Tuning a minibinder against a STAS/SEC14 domain protein

The starting design is a 65-residue minibinder that lays two helices against a helical face of its target, a STAS/SEC14 domain-containing protein from Erythrobacteraceae. None of these binders was made or assayed, so every structure and binding effect is a prediction.

Target sequence: MQTLAPTFSVVPDLKRNEVFFTASGLWDAQVLADFSRELLARAKPFYSAGIKMRVLGDLTGFVTQTREIAEGIRLVVNESARLGVVRTAIVSDSKLAEMQYKRINDGINLEVFANRAEALAWLRSA

Starting binder: QNIVEALKEFVRELVKFLEKIVENVLKKNGDKEKAEKLMERIREWTRAAEEIIKEVEEEQKKKKQ

Computed backbone of the complex, before any changes:
């Protein structure tokens, strides 16, 4: 059952140079700030050492966000390239219409997949 | 561009964006309590980010030694 309660997790895989995150529910600026803080902290082993990383985001529990929050998520994604993120795979079964803020992918290597297995295969193919 | 500069830019842009959201919360519904709680969370975020930046700066200096 999909809920509006906001959650997230961020887990690095230091052996594969990958960062996995999940995001669910309806976010506000407080949750966005908390997520961004966790992302910076958990990705530090990579960017502090100049190691490029690949990111998998599982958004299957994410509902439609407000425009402000969607823009905030887009900002975080766009700025992550500066920190060495070279690929981002997004898993979503609802077709993230509000993620249209990501439709302009200049400088961002990002793809959206309906299932996790396909996302991982693409993420690891390079 | 070095990683310290990239981090500072990331933090600067995100904080600016979050503070703009706080201003909109005040404009739309005048919810001063919600806006104050959000500002406190932004300050916590900023402090944590500044500590990360300092750690990275120190790590970069050790690499040059």

The binder's first helix sets Phe10 against target Leu40, Glu79 and Leu83, and Phe17 against a patch around target Leu32 and Leu75. Its second helix follows the target from Ala29 to Ser48, forming salt bridges with target Asp34 and Lys44. Each trial mutates the best design so far, called the baseline.

What does Lys63→Arg do near the binder's tail, where the lysine hydrogen-bonds to the backbone of target Ser48? Predicted binding hardly changes, and the baseline stays. Arginine keeps that bond and adds contact with target Ala49, apparently to little effect.

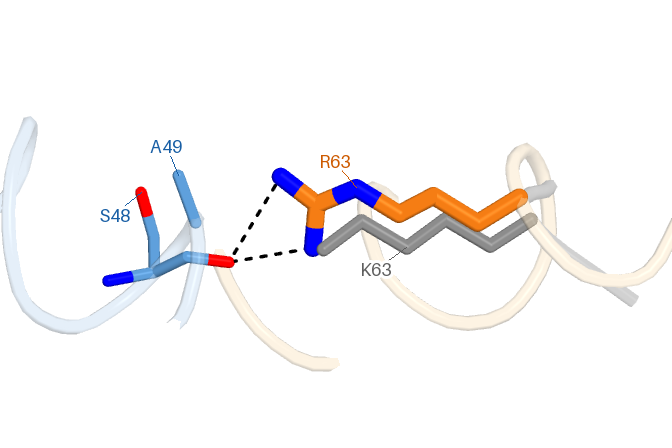
Lys63→Arg beside target Ser48 and Ala49, with the old side chain in gray, the new in orange and target residues in blue. These views use one predicted model apiece and draw its polar contacts as dashes; only those that persist from model to model count as bonds in the text.

How about Ile52→Leu, where the second helix rests on target Leu40 and Ala41? It is expected to make no real difference and is not kept. Leucine touches target Leu40 and Lys44, so either hydrophobic shape seems to serve.

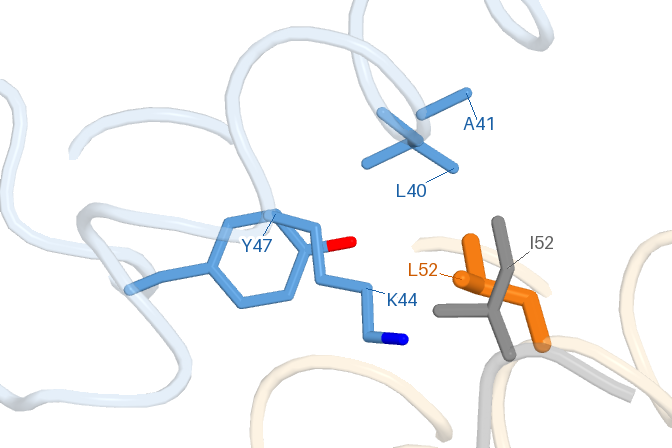
Ile52→Leu among target Leu40, Ala41, Lys44 and Tyr47.

And the reverse swap in the first helix, Leu7→Ile? The leucine lies against target Tyr47 and Leu83. This design is predicted to bind better and becomes the baseline. Isoleucine retains only target Tyr47, and binder Lys63 loses its hydrogen bond, so the contacts don't explain the gain. Branching nearer the backbone may simply fit better.

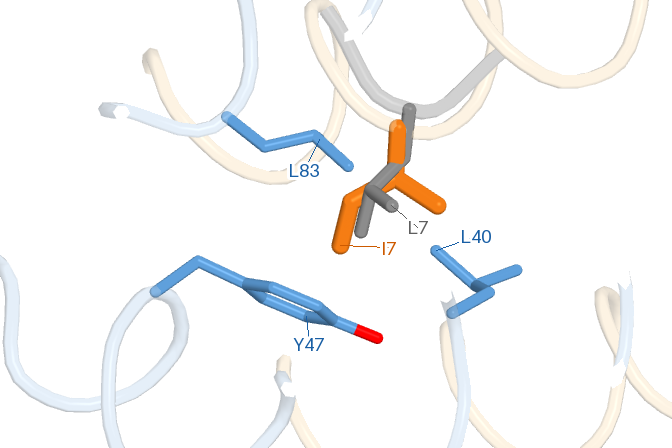
Leu7→Ile with target Leu40, Tyr47 and Leu83.

What happens with Ala49→Trp and Lys63→Tyr in the second helix? The alanine only grazes target Leu40, as the lysine does target Ser48 and Ala49. The pair is predicted to weaken binding greatly and is dropped. Tryptophan reaches target Arg37, tyrosine finds no lasting partner, and binder Phe10 and Leu38 lose target Leu40 and Ala29, respectively. Added bulk may shift the helices, though neither mutation can be blamed alone.

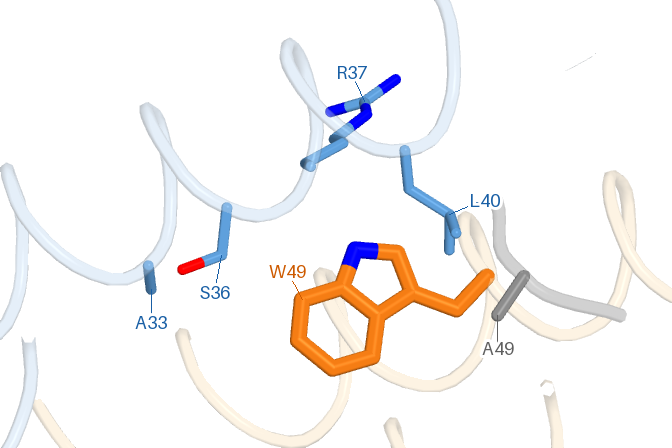
Ala49→Trp facing target Ala33, Ser36, Arg37 and Leu40.

What of Glu44→Asp with Trp45→Phe, midway along that helix? The glutamate brushes target Arg37, while the tryptophan covers target Ala33, Ser36, Arg37 and Leu40, hydrogen-bonding to Ala33's backbone. Together the mutations are expected to help, and both join the baseline. Aspartate remains peripheral, phenylalanine keeps target Ser36 and Arg37, and binder Leu14 gains target Val76. Perhaps the smaller ring lets the helices settle, but the credit belongs to the pair.

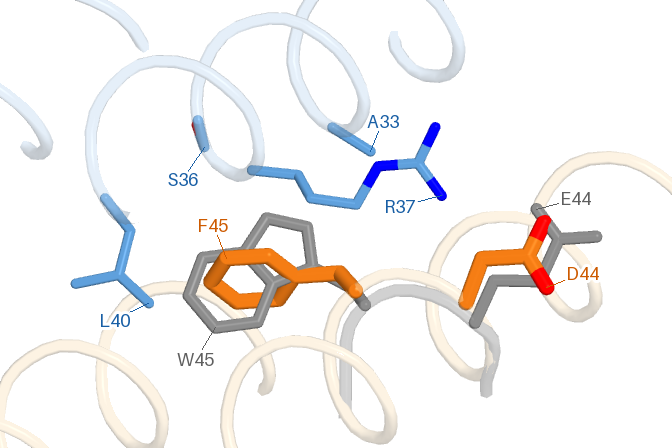
Trp45→Phe and Glu44→Asp near target Ala33, Ser36, Arg37 and Leu40.

Does Ala48→Asp matter, given that the alanine sits against the target's positively charged Arg37? Binding is predicted to stay about level, so alanine remains. Aspartate forms a salt bridge with that arginine, but binder Ile52 loses target Ala41. The cost of pulling water from the charges may offset their attraction.

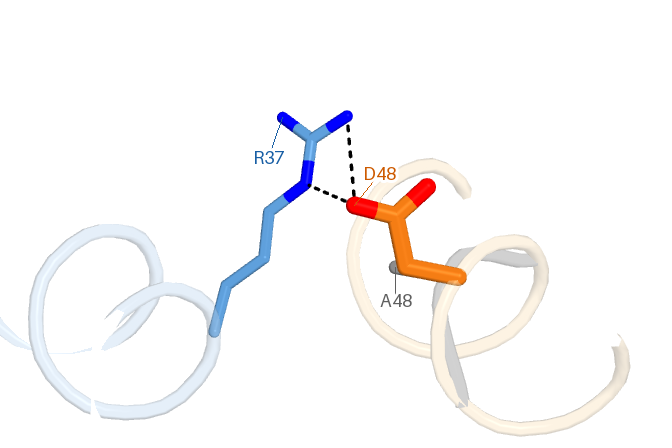
Ala48→Asp next to target Arg37.

How do Glu9→Arg and Lys63→Arg fare? The first-helix glutamate leans on target Arg82, and the lysine skims target Ser48. The prediction is much the same, and neither is kept. Binder Arg9 bridges to target Glu79 but sits near target Arg82, so attraction and repulsion may cancel. Binder Arg63 makes only glancing contact.

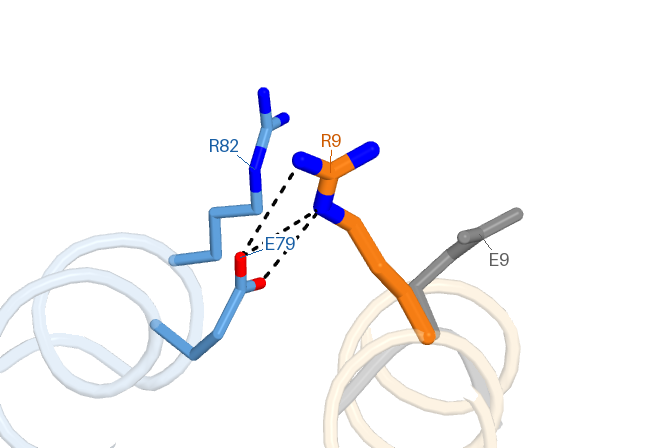
Glu9→Arg with target Glu79 and Arg82.

What does Ile7→Trp bring, where isoleucine touches target Tyr47? The mutant is predicted to bind worse, and isoleucine stays. Tryptophan spreads over target Leu39, Leu40, Ala43, Tyr47 and Leu83, hydrogen-bonding to Leu83's backbone. However, binder Phe10 loses target Leu40 and Ser80, and binder Glu9 loses target Arg82. The large ring probably gains its contacts at its neighbors' expense.

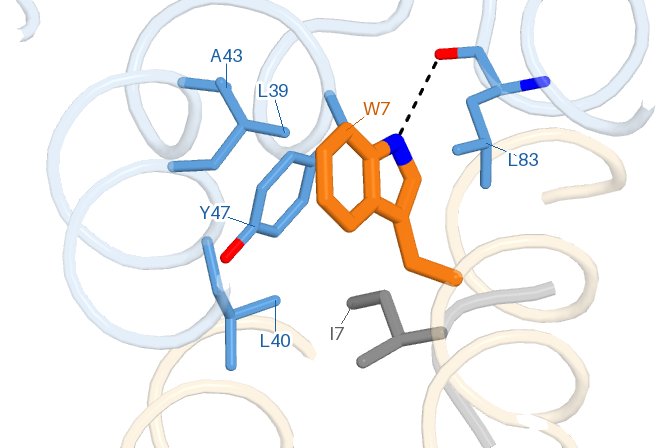
Ile7→Trp among target Leu39, Leu40, Ala43, Tyr47 and Leu83.

And Ile7→His with Leu14→Val? These first-helix residues contact target Tyr47 and Val76, respectively. The combination is expected to hurt and is set aside. Histidine touches target Leu40 and Tyr47, while valine scarcely reaches the target. A polar ring in greasy surroundings, a gap left by the shorter valine, or both could be responsible.

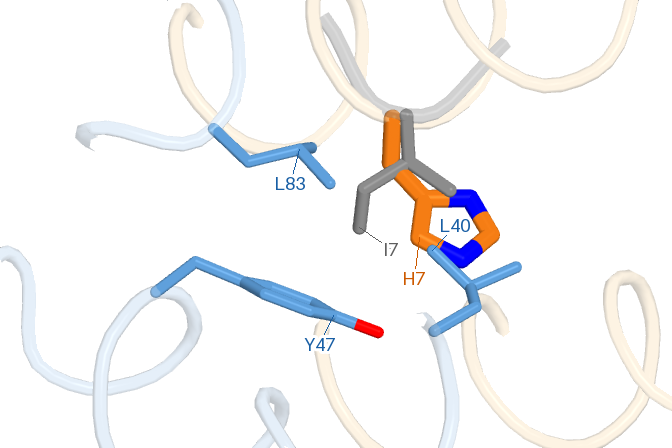
Ile7→His beside target Leu40, Tyr47 and Leu83.

What follows from Lys37→Arg and Lys63→Arg, toward opposite ends of the binder's second helix? The lysines lightly brush target Gln30 and Ser48, respectively. Predicted binding holds steady, as does the baseline. The arginines are just as loosely engaged, which likely explains why.

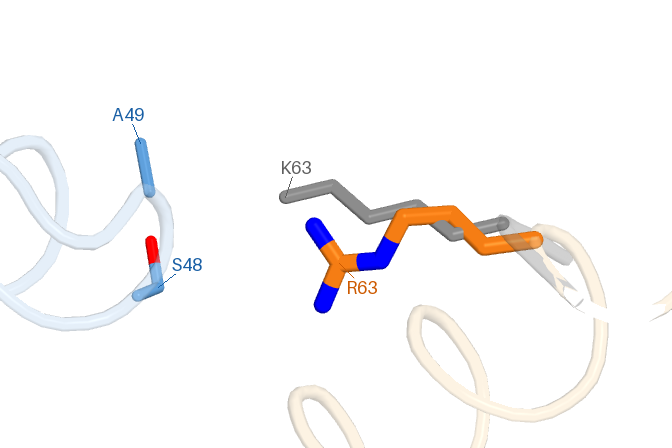
Lys63→Arg near target Ser48 and Ala49.

How does the interface respond to Phe17→Arg and Ile52→Glu? In the baseline, the phenylalanine covers target Leu32, Glu68, Glu71, Gly72 and Leu75, and the isoleucine meets target Leu40, Ala41, Lys44 and Tyr47. This design is predicted to bind far worse and is discarded. Arginine keeps only target Leu75. Glutamate bridges to target Lys44, while binder Glu59 loses its own bridge there. Trading hydrophobic packing for charge on both helices is the likely cause, though each mutation's share is unknown.

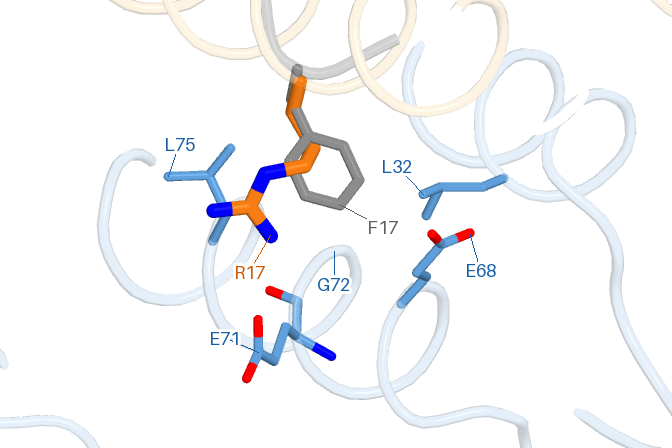
Phe17→Arg against target Leu32, Glu68, Glu71, Gly72 and Leu75.

What does Lys63→Arg do alone on this baseline, where lysine hardly meets target Ser48? It is expected to be neutral and is not adopted. Arginine hydrogen-bonds to that serine's backbone, and binder Asp44 bridges to target Arg37. Such polar links may be worth little where water competes for them.

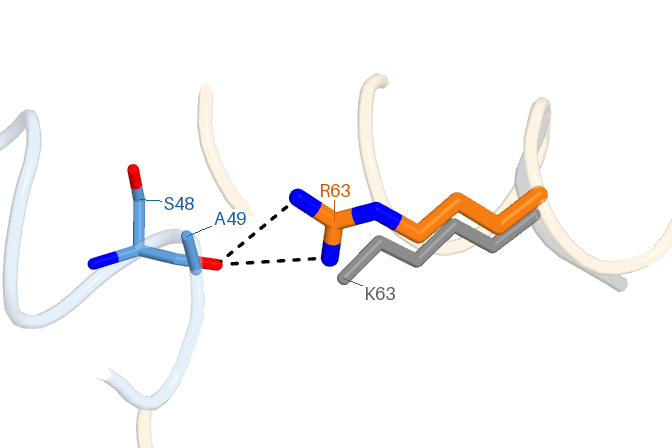
Lys63→Arg alongside target Ser48 and Ala49.

What about Ala48→Trp with Lys63→Val? The alanine rests on target Arg37, and the lysine grazes target Ser48. These mutations are predicted to weaken binding, so the baseline stands. Valine has no stable contact, while tryptophan covers target Arg37, Leu40 and Ala41. Binder Leu14, Phe45 and Ile52 lose target Val76, Ser36 and Leu40, respectively. That suggests the ring acts as a wedge, although valine may contribute.

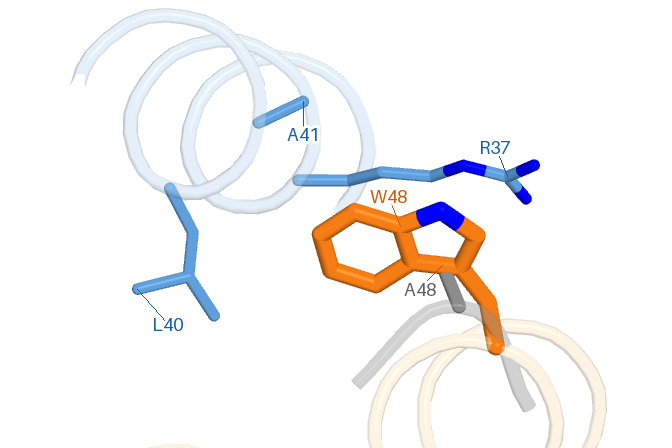
Ala48→Trp with target Arg37, Leu40 and Ala41.

Does Arg41→Lys change things, where the second-helix arginine touches target Gln30 and pairs with target Asp34? The design is predicted to bind about equally well, and arginine stays. Lysine preserves both partners and the salt bridge, so the positive side chains appear interchangeable.

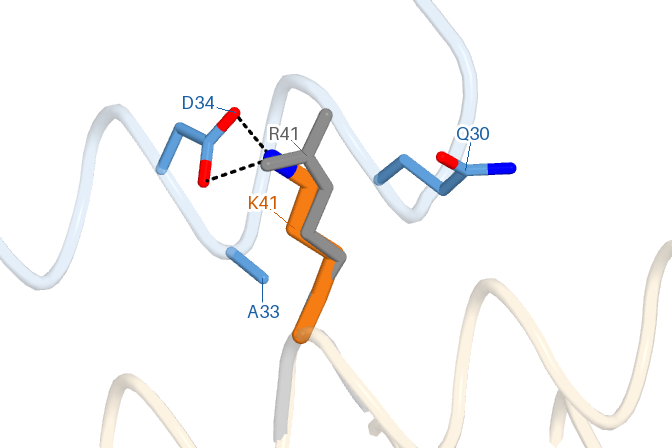
Arg41→Lys near target Gln30, Ala33 and Asp34.

What comes of Glu13→Arg and Asp44→Leu? The first-helix glutamate lies against the target's similarly charged Glu79, and the aspartate skims target Arg37. No clear change in binding is predicted, and neither is retained. Binder Arg13 bridges to target Glu79 but approaches target Arg82, perhaps exchanging one repulsion for another. Leucine settles on target Arg37, while binder Phe10, Phe17 and Ile52 each lose some packing.

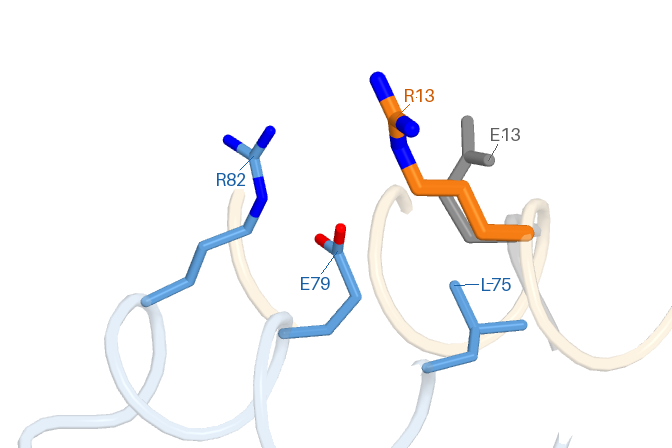
Glu13→Arg beside target Leu75, Glu79 and Arg82.

And Leu38→Thr with Arg41→Gln, early in the second helix? The leucine contacts target Ala29 and Gln30, and the arginine target Gln30 and Asp34. Expected binding is essentially unchanged, leaving the baseline in place. Threonine keeps target Ala29 and glutamine keeps target Gln30, but the salt bridge disappears. It may be dispensable, or new contacts such as binder Leu18 on target Ala29 may compensate.

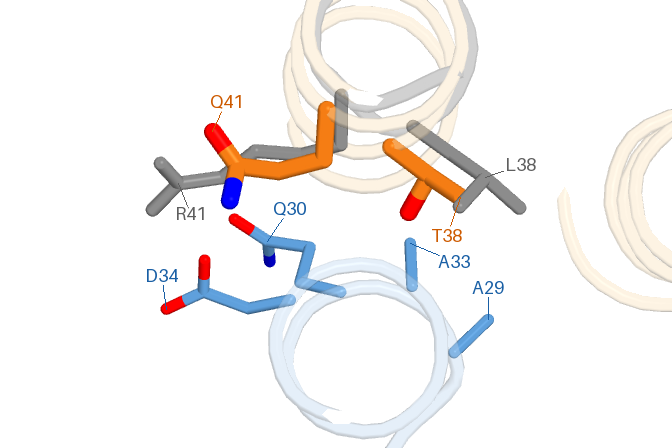
Arg41→Gln and Leu38→Thr with target Ala29, Gln30, Ala33 and Asp34.

The best design overall carries Leu7→Ile, Glu44→Asp and Trp45→Phe. It is predicted to bind far better than the start, with a confidently modelled interface.

Final binder: QNIVEAIKEFVRELVKFLEKIVENVLKKNGDKEKAEKLMERIRDFTRAAEEIIKEVEEEQKKKKQ

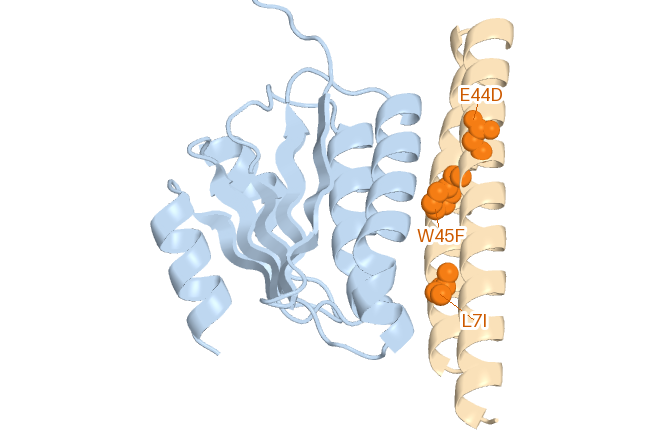
The final complex, with the target pale blue, the binder pale orange and the side chains from Leu7→Ile, Glu44→Asp and Trp45→Phe as orange spheres.

Against this target, the predictions favor well-fitted hydrophobic side chains over extra contacts. On the binder's first helix, that means compact Ile7 at target Tyr47, aromatic Phe10 between target Leu40 and Leu83, Leu14 at target Val76, and Phe17 over target Leu32 and Leu75. On the second, they favor Phe45, introduced with Asp44, against target Ser36 and Arg37, small residues at positions 48 and 49, and isoleucine or leucine at 52.

Binder Glu55 and Glu59 supply negative partners for target Lys44, but new salt bridges elsewhere and lysine–arginine swaps bring no predicted gain. The predictions argue against tryptophan at binder position 7. With less certainty, because the mutations came in pairs, they also disfavor histidine at 7, a shorter side chain at 14, bulky rings at 48 or 49, and charges at 17 or 52.